Designing a nanobody against a DUF2007 domain-containing protein

The starting design is a nanobody with no reliably predicted position on its target, a DUF2007 domain-containing protein from the Parcubacteria group. All structures and outcomes here are computed, with effects on binding inferred from how modelled complexes score, not from measurements.

Target: MSENNKDLVFLKNFATYNEAELEQDLLEKYCIKSVIQKGDIASIVDFVGHIGEANLLVTQKDYQKAKEILEIK

Starting design: QVQLQESGGGLVQAGGSLRLSCTASGRTFSRLSMGWFRQAPGKEREFVATVDSLGLVTDYADSVKGRFTISRDNAKNTVYLQMNSLKPEDTAVYYCAADRSFGSRSPEEYDYWGQGTQVTVSS

This is the structural model for those sequences.
Amino acid sequence: MSENNKDLVFLKNFATYNEAELEQDLLEKYCIKSVIQKGDIASIVDFVGHIGEANLLVTQKDYQKAKEILEIK
Amino acid sequence: QVQLQESGGGLVQAGGSLRLSCTASGRTFSRLSMGWFRQAPGKEREFVATVDSLGLVTDYADSVKGRFTISRDNAKNTVYLQMNSLKPEDTAVYYCAADRSFGSRSPEEYDYWGQGTQVTVSS
Repeated sequence: MSENNKDLVFLKNFATYNEAELEQDLLEKYCIKSVIQKGDIASIVDFVGHIGEANLLVTQKDYQKAKEILEIK
Repeated sequence: QVQLQESGGGLVQAGGSLRLSCTASGRTFSRLSMGWFRQAPGKEREFVATVDSLGLVTDYADSVKGRFTISRDNAKNTVYLQMNSLKPEDTAVYYCAADRSFGSRSPEEYDYWGQGTQVTVSS
């Protein structure tokens, strides 16, 4: 169960890179590393949920804590 | 406003090795994905390797898998390309590239580029 703690997982989609960077700054204050991935325009099937410019990713290990910090339901 | 400087290029015999380095200005390096691209005369710039900002995910062009290794040292603001078992077809100008997002095989996704370093592999 814990052997995949270094895998990157999707946390939240943001309309702009700057918004993603601000949340990355917040996570960094709690010592949570994150990566920004460009949004995938080819994922039109999820048009409402994931069409922003930037996806914020965290490690599997940090996923639950990151959700709590960013108040993601 | 990230400046990238490559070094370590040169002339080497086929079968030899070189290690390229790319040093970035500023402390934002730890948030940058890094890539290596190359361009031979008369050809389009092609993808060589990329590594994410955390050093967790790497990707390689098929032509270099098993021979080249990308790595990074965030304390030194440096990305490396270890090139082993070099072939004449590896001859090119090698470019370091950086982007604020996850690494990509597409050069147009990278916002920052170095000036390039020449690698020449003689037979």

Residues are numbered sequentially along each chain, not by an antibody scheme. Mutations are always in the nanobody's binding loops, CDR1 to CDR3. Each variant is made from and compared with the baseline, the best design so far.

1. Problem: What happens with L54→Y in CDR2 and R100→F/F102→D in CDR3? Solution: The variant scores below the start, which remains the baseline. Neither has a dependable pose, so contacts cannot explain the difference.

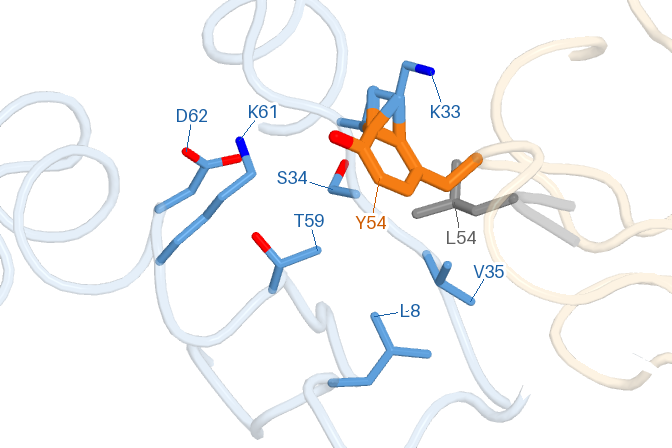
L54→Y near target L8, K33 and V35, with the old side chain gray, the new one orange and target residues blue. Only one of the repeated predictions is pictured each time, with dashes for its possible hydrogen bonds; the text counts only contacts that most of the models share.

2. Problem: How does V57→I/S101→L/P106 in place of S106 fare, that is, V57→I/S101→L/S106→P? Solution: It scores far above the start and becomes the baseline. A defined pose appears, with binder I57 against target L8 and binder L101 against target Y17, I36 and K38. P106 makes no consistent contact. Replacing a small polar serine with leucine plausibly supplies a hydrophobic anchor, though the three mutations share the credit.

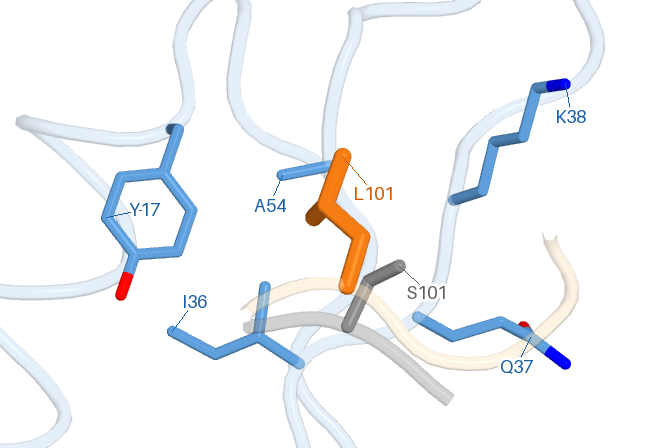
S101→L with target Y17, I36, Q37, K38 and A54.

3. Problem: What comes of the conservative set L54→I/L101→M/F102→Y? Solution: It scores above the baseline and replaces it. Binder I54 lies against target K33 and V35, as leucine did. M101 keeps leucine's partners and adds target Q37 and A54, perhaps because its longer, flexible chain fits further in. Y102, like phenylalanine, touches target Q37 and forms backbone hydrogen bonds with the strand residues I36 and K38. The gain comes despite binder R31 losing a hydrogen bond to target Q24.

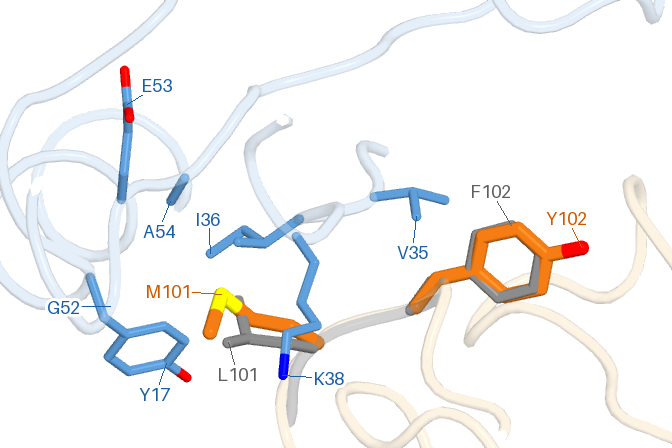
L101→M/F102→Y with target Y17, V35, I36, K38 and A54.

4. Problem: What does D52→M/M101→Q/S104→Q do? Solution: The variant scores far below the baseline, and its pose becomes uncertain. Binder D52 had rested on target V35, while S104 only grazed target K38. Glutamine approaches methionine in size, but its polar amide may suit the patch around target Y17 and I36 poorly.

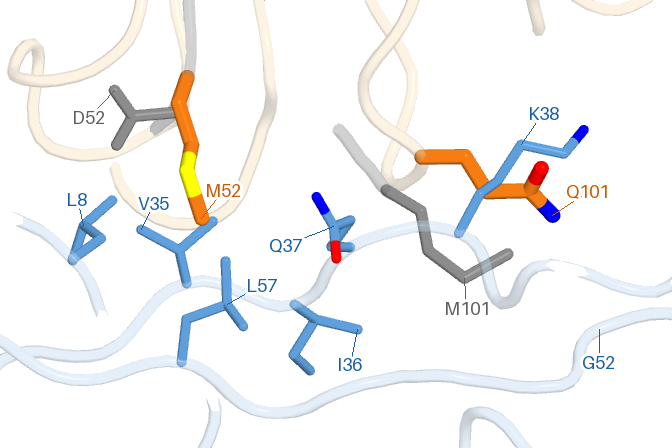
M101→Q/D52→M laid onto the baseline's pose, near target V35, I36, Q37 and K38.

5. Problem: Where does L56→R/R100→I/S104→T land? Solution: Far below the baseline, with no reliable placement. Arginine puts a charge where binder L56 met the hydrophobic target L8, and isoleucine removes the long R100 side chain that lay against target Y17. Either could be costly.

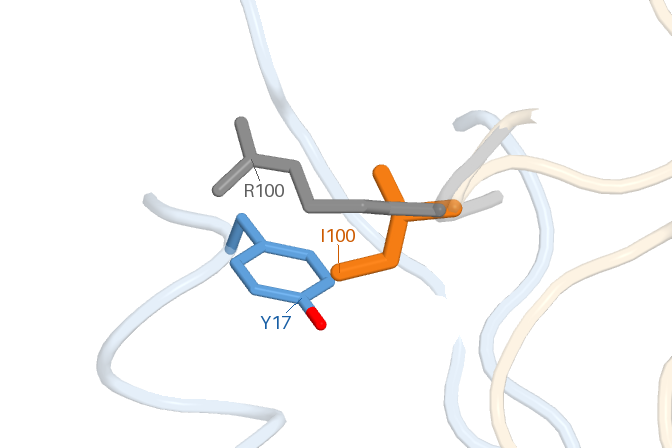
R100→I laid onto the baseline's pose, beside target Y17.

6. Problem: How does R31→M in CDR1 with L56→I/I57→V in CDR2 compare? Solution: It scores below the baseline. Binder R31 formed salt bridges with E21, D25 and E28 on an acidic target helix. Neutral methionine touches target Q24 and E28 but cannot pair charges, a likely cost. Binder I56 and V57 still meet target L8. Elsewhere, new hydrogen bonds form to target E28 and S34, but binder Y102 loses its backbone bond to target K38.

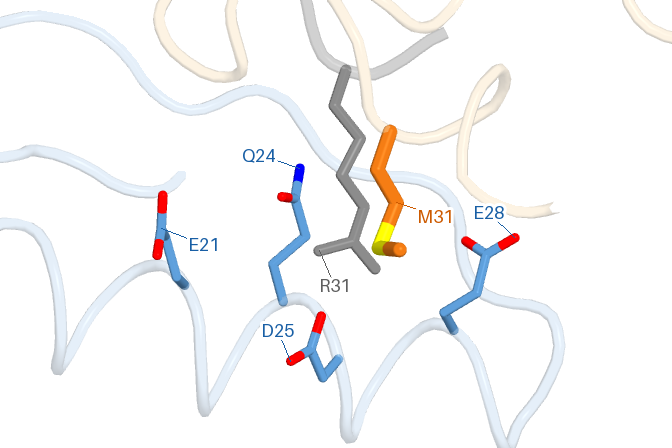
R31→M with target E21, Q24, D25 and E28.

7. Problem: What follows from R31→V/S53→T/S104→I? Solution: This variant also scores below the baseline. Valine touches target Q24 and E28 but gives up the salt bridges. Binder T53 gains a hydrogen bond to the backbone of target S34, while I104 has no lasting contact. Target K38 loses its backbone bond with binder Y102 and its salt bridge with binder E109, so the losses extend beyond the helix.

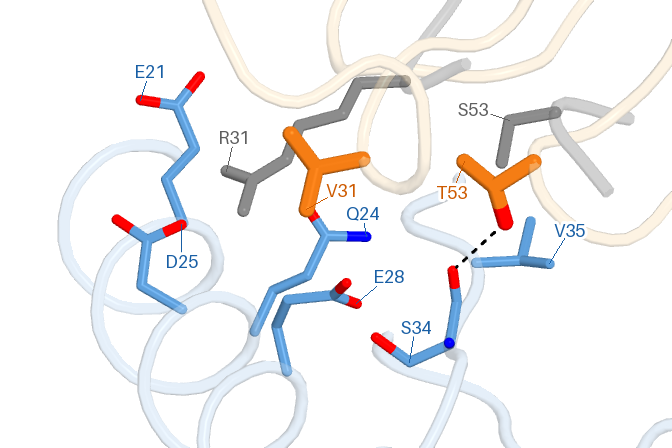
R31→V/S53→T with target E21, D25, E28, S34 and V35.

8. Problem: What is the effect of R31→K/I57→T/S104→T? Solution: It scores level with the baseline, which stays. Lysine retains salt bridges with target E21 and D25, though not E28. Set beside methionine and valine, this suggests that positive charge is what counts at binder position 31. T57 only brushes target L8, and T104, like serine, only brushes target K38.

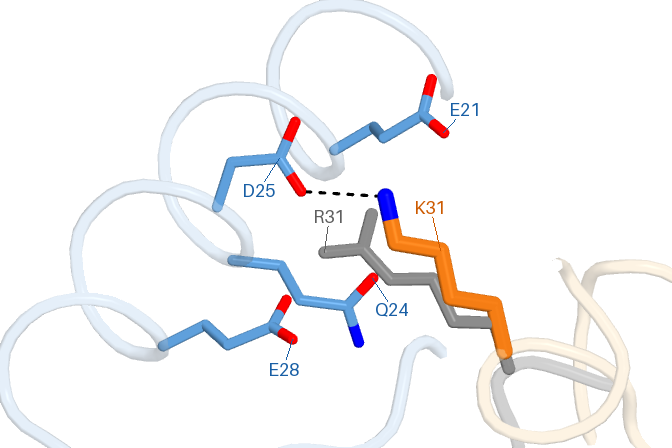
R31→K with target E21, Q24, D25 and E28.

9. Problem: How does the CDR3 set R100→G/M101→R/Y102→F perform? Solution: It scores far below the baseline, although a pose survives. Glycine leaves little contact with target Y17. Binder R101 touches target Y17 and K38 but loses methionine's hold on I36, Q37 and A54, and its charge may be unwelcome beside that lysine. F102 keeps the backbone hydrogen bonds.

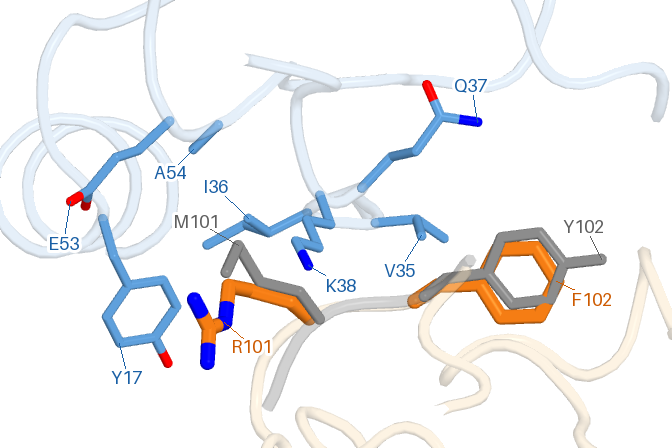
M101→R/Y102→F with target Y17, I36, Q37, K38 and A54.

10. Problem: What happens with R100→I/Y102→K/S104→K? Solution: The variant scores far below the baseline and has no trustworthy pose. It removes both the arginine beside target Y17 and the aromatic ring beside the target strand. The added lysines may also be repelled by target K38, but these effects cannot be separated.

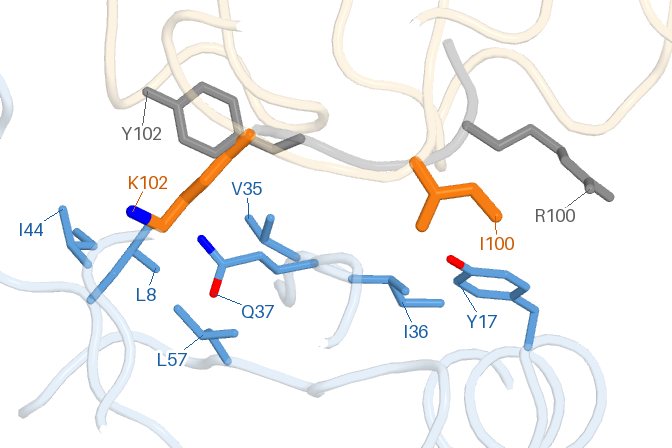
Y102→K/R100→I with target Y17, V35, I36 and Q37.

11. Problem: How does R31→K/I57→T/Y102→E compare? Solution: It scores far below the baseline, without a settled pose. The first two mutations were tolerated in variant 8, which points to Y102→E. Although binder position 102 hydrogen-bonds through its backbone, its side chain appears to matter, perhaps because a ring helps hold the loop against the target strand.

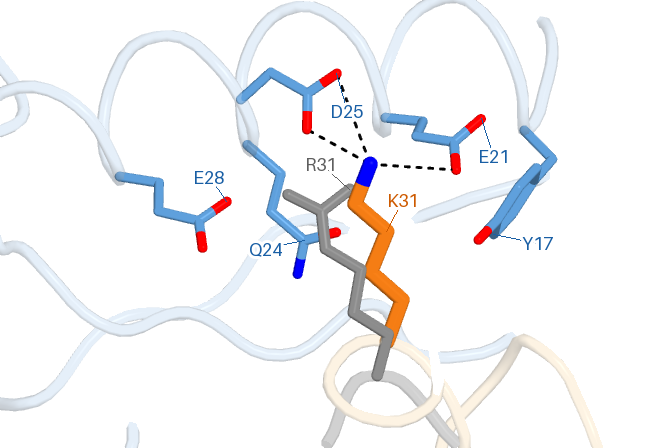
R31→K with target Y17, E21, Q24, D25 and E28.

12. Problem: What comes of L56→V/I57→S/P106→S? Solution: The variant scores above the baseline and is carried forward. Binder V56 keeps target L8 and adds D7, S57 only skims L8, and position 106 still makes no regular contact. Y102 no longer touches target Q37. These small shifts do not clearly explain the gain, but they show that isoleucine 57 and proline 106 are dispensable here.

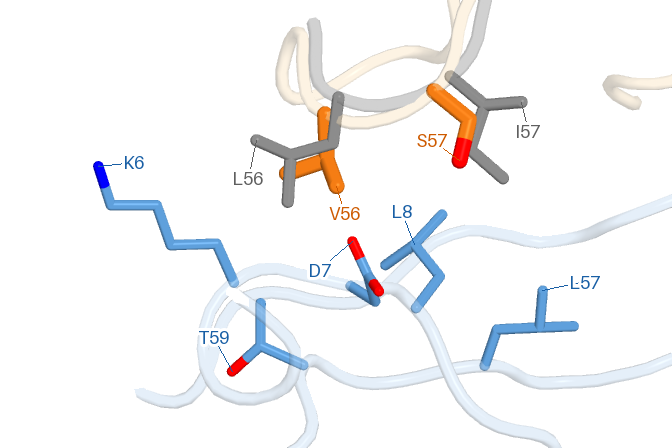
L56→V/I57→S with target K6, D7 and L8.

13. Problem: What does V56→I/S57→I/M101→S do? Solution: It scores far below the new baseline, and the pose is no longer dependable. Earlier designs held a pose with isoleucine at 56 or 57, so suspicion falls on serine 101, also present in the unplaced starting design. It is probably too small to span target Y17, I36, Q37 and K38.

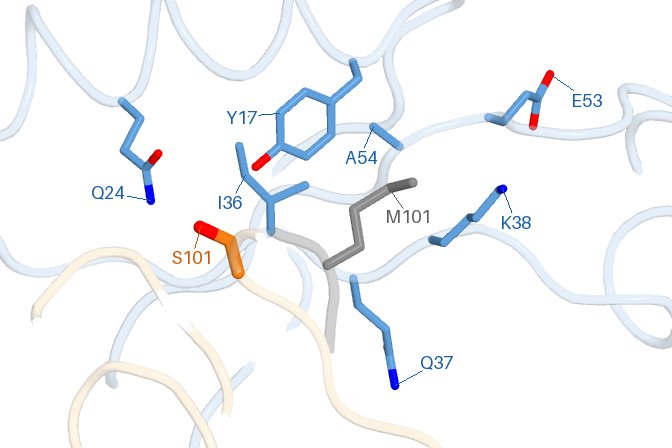
M101→S with target Y17, I36, Q37, K38 and A54.

14. Problem: Where does I54→V/S57→N/Y102→D land? Solution: Far below the baseline, with its position unresolved. Valine shortens the side chain that met target K33 and V35, and asparagine replaces one that hardly reached target L8. By analogy with variant 11, trading the binder's ring at 102 for an acid is the likeliest cause.

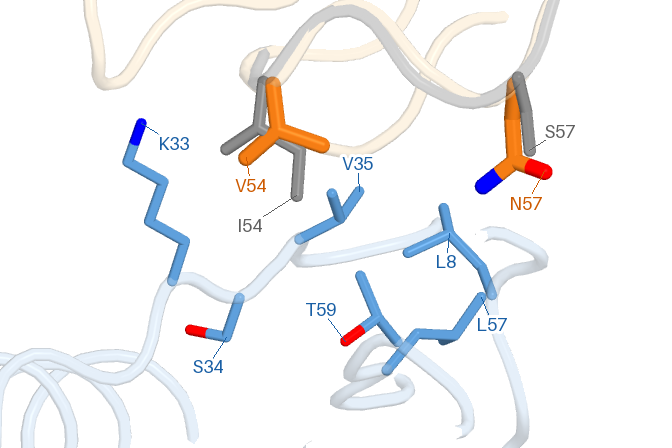
I54→V/S57→N laid onto the baseline's pose, near target L8, K33 and V35.

15. Problem: How does R31→K/S57→D/S104→Y fare? Solution: It scores about the same as the baseline, which is kept. Lysine again pairs with target E21 and D25. Binder D57 remains at the fringe of target L8, and Y104 now rests on target K38. An added contact thus need not improve the design as a whole.

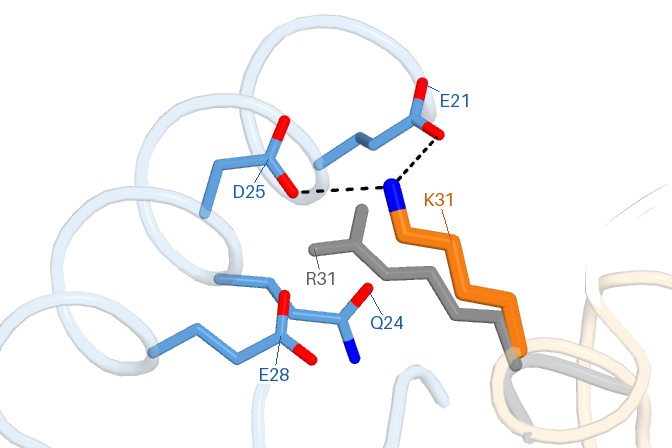
R31→K with target E21, Q24, D25 and E28.

16. Problem: What follows from S57→F/R100→S/Y102→R? Solution: The variant scores far below the baseline and cannot be placed with confidence. It adds bulk near target L8, shortens the side chain on target Y17 and swaps the ring at 102 for a positive charge. The two CDR3 mutations echo earlier losses, though neither is isolated.

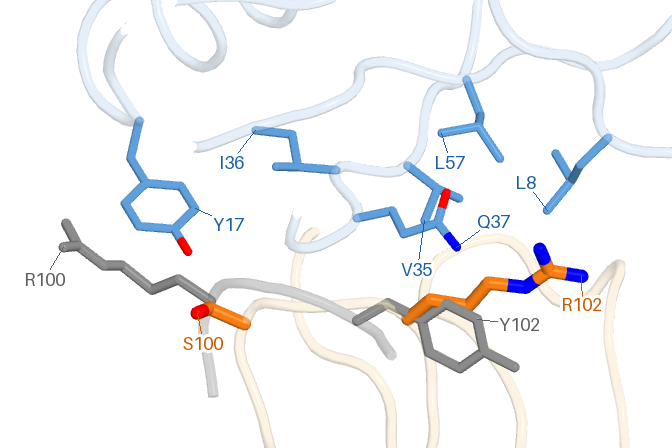
Y102→R/R100→S with target Y17, V35, I36 and Q37.

17. Problem: What is the effect of the conservative set I54→L/M101→I/Y102→F? Solution: It scores far below the baseline. All three positions keep their target partners, and F102 adds Q37. Binder R100 leaves target Y17 and takes over the salt bridge to target E21 from binder R31. The contacts hardly account for so large a drop. Since L54 and F102 were both in variant 2, one possibility is that branched isoleucine fits position 101 poorly.

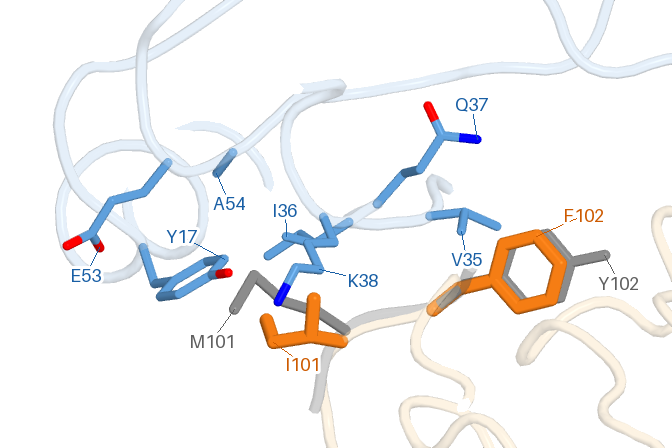
M101→I/Y102→F with target Y17, I36, Q37, K38 and A54.

18. Problem: How does R31→N/I54→W/V56→W perform? Solution: It scores far below the baseline, with no convincing pose. Asparagine removes the charge facing the target's acidic helix, and the tryptophans may be too bulky for the sites at target V35 and L8.

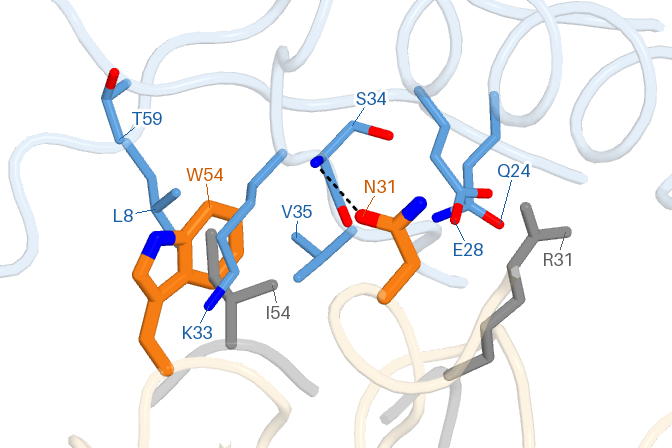
I54→W/R31→N with target Q24, E28, K33 and V35.

19. Problem: What happens with D52→G/R100→T/Y102→N? Solution: The variant scores far below the baseline, and its placement is uncertain. Glycine removes the side chain that touched target V35, threonine is much shorter than the arginine on target Y17, and asparagine lacks the ring at 102. Any of these could contribute.

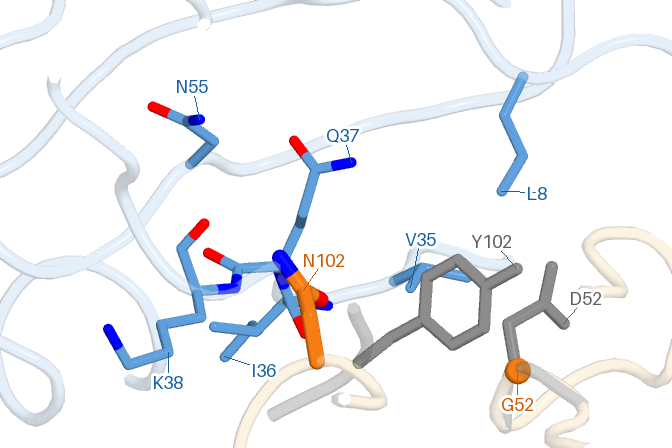
Y102→N/D52→G laid onto the baseline's pose, near target V35, I36, Q37 and K38.

The best design is variant 12, which scores far above the start and has a confidently predicted interface. Its net mutations are L54→I/L56→V/V57→S/S101→M/F102→Y.

Final design: QVQLQESGGGLVQAGGSLRLSCTASGRTFSRLSMGWFRQAPGKEREFVATVDSIGVSTDYADSVKGRFTISRDNAKNTVYLQMNSLKPEDTAVYYCAADRMYGSRSPEEYDYWGQGTQVTVSS

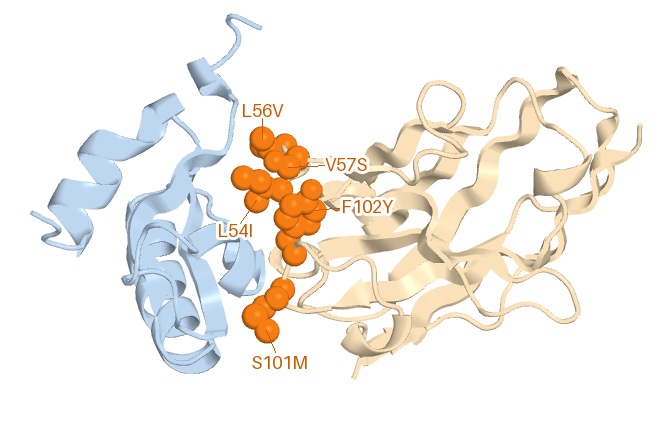
The final complex, with the target pale blue, the binder pale orange and side chains that differ from the start shown as orange spheres.

The predictions favor a binder that pairs its CDR3 backbone with the target strand at I36 and K38 while engaging the acidic helix. Binder position 101 does best with methionine, a long hydrophobic side chain spanning target Y17, I36, Q37 and K38, and leucine also supports a pose. Position 102 favors an aromatic ring, tyrosine in the best design. Position 100 favors arginine against target Y17, since every variant replacing it scores lower, although always alongside other mutations. Position 31 needs arginine or lysine facing target E21 and D25, with arginine also reaching E28.

In CDR2, the models favor modest aliphatic side chains: isoleucine at 54 against target K33 and V35, and valine at 56 against target D7 and L8. Binder D52 on target V35 and E109 on target K38 complete the interface, while positions 57, 104 and 106 appear more forgiving. The predictions argue against a neutral residue at 31, polar or charged residues at 101, losing the ring at 102 and, more tentatively, very bulky residues at 54 and 56.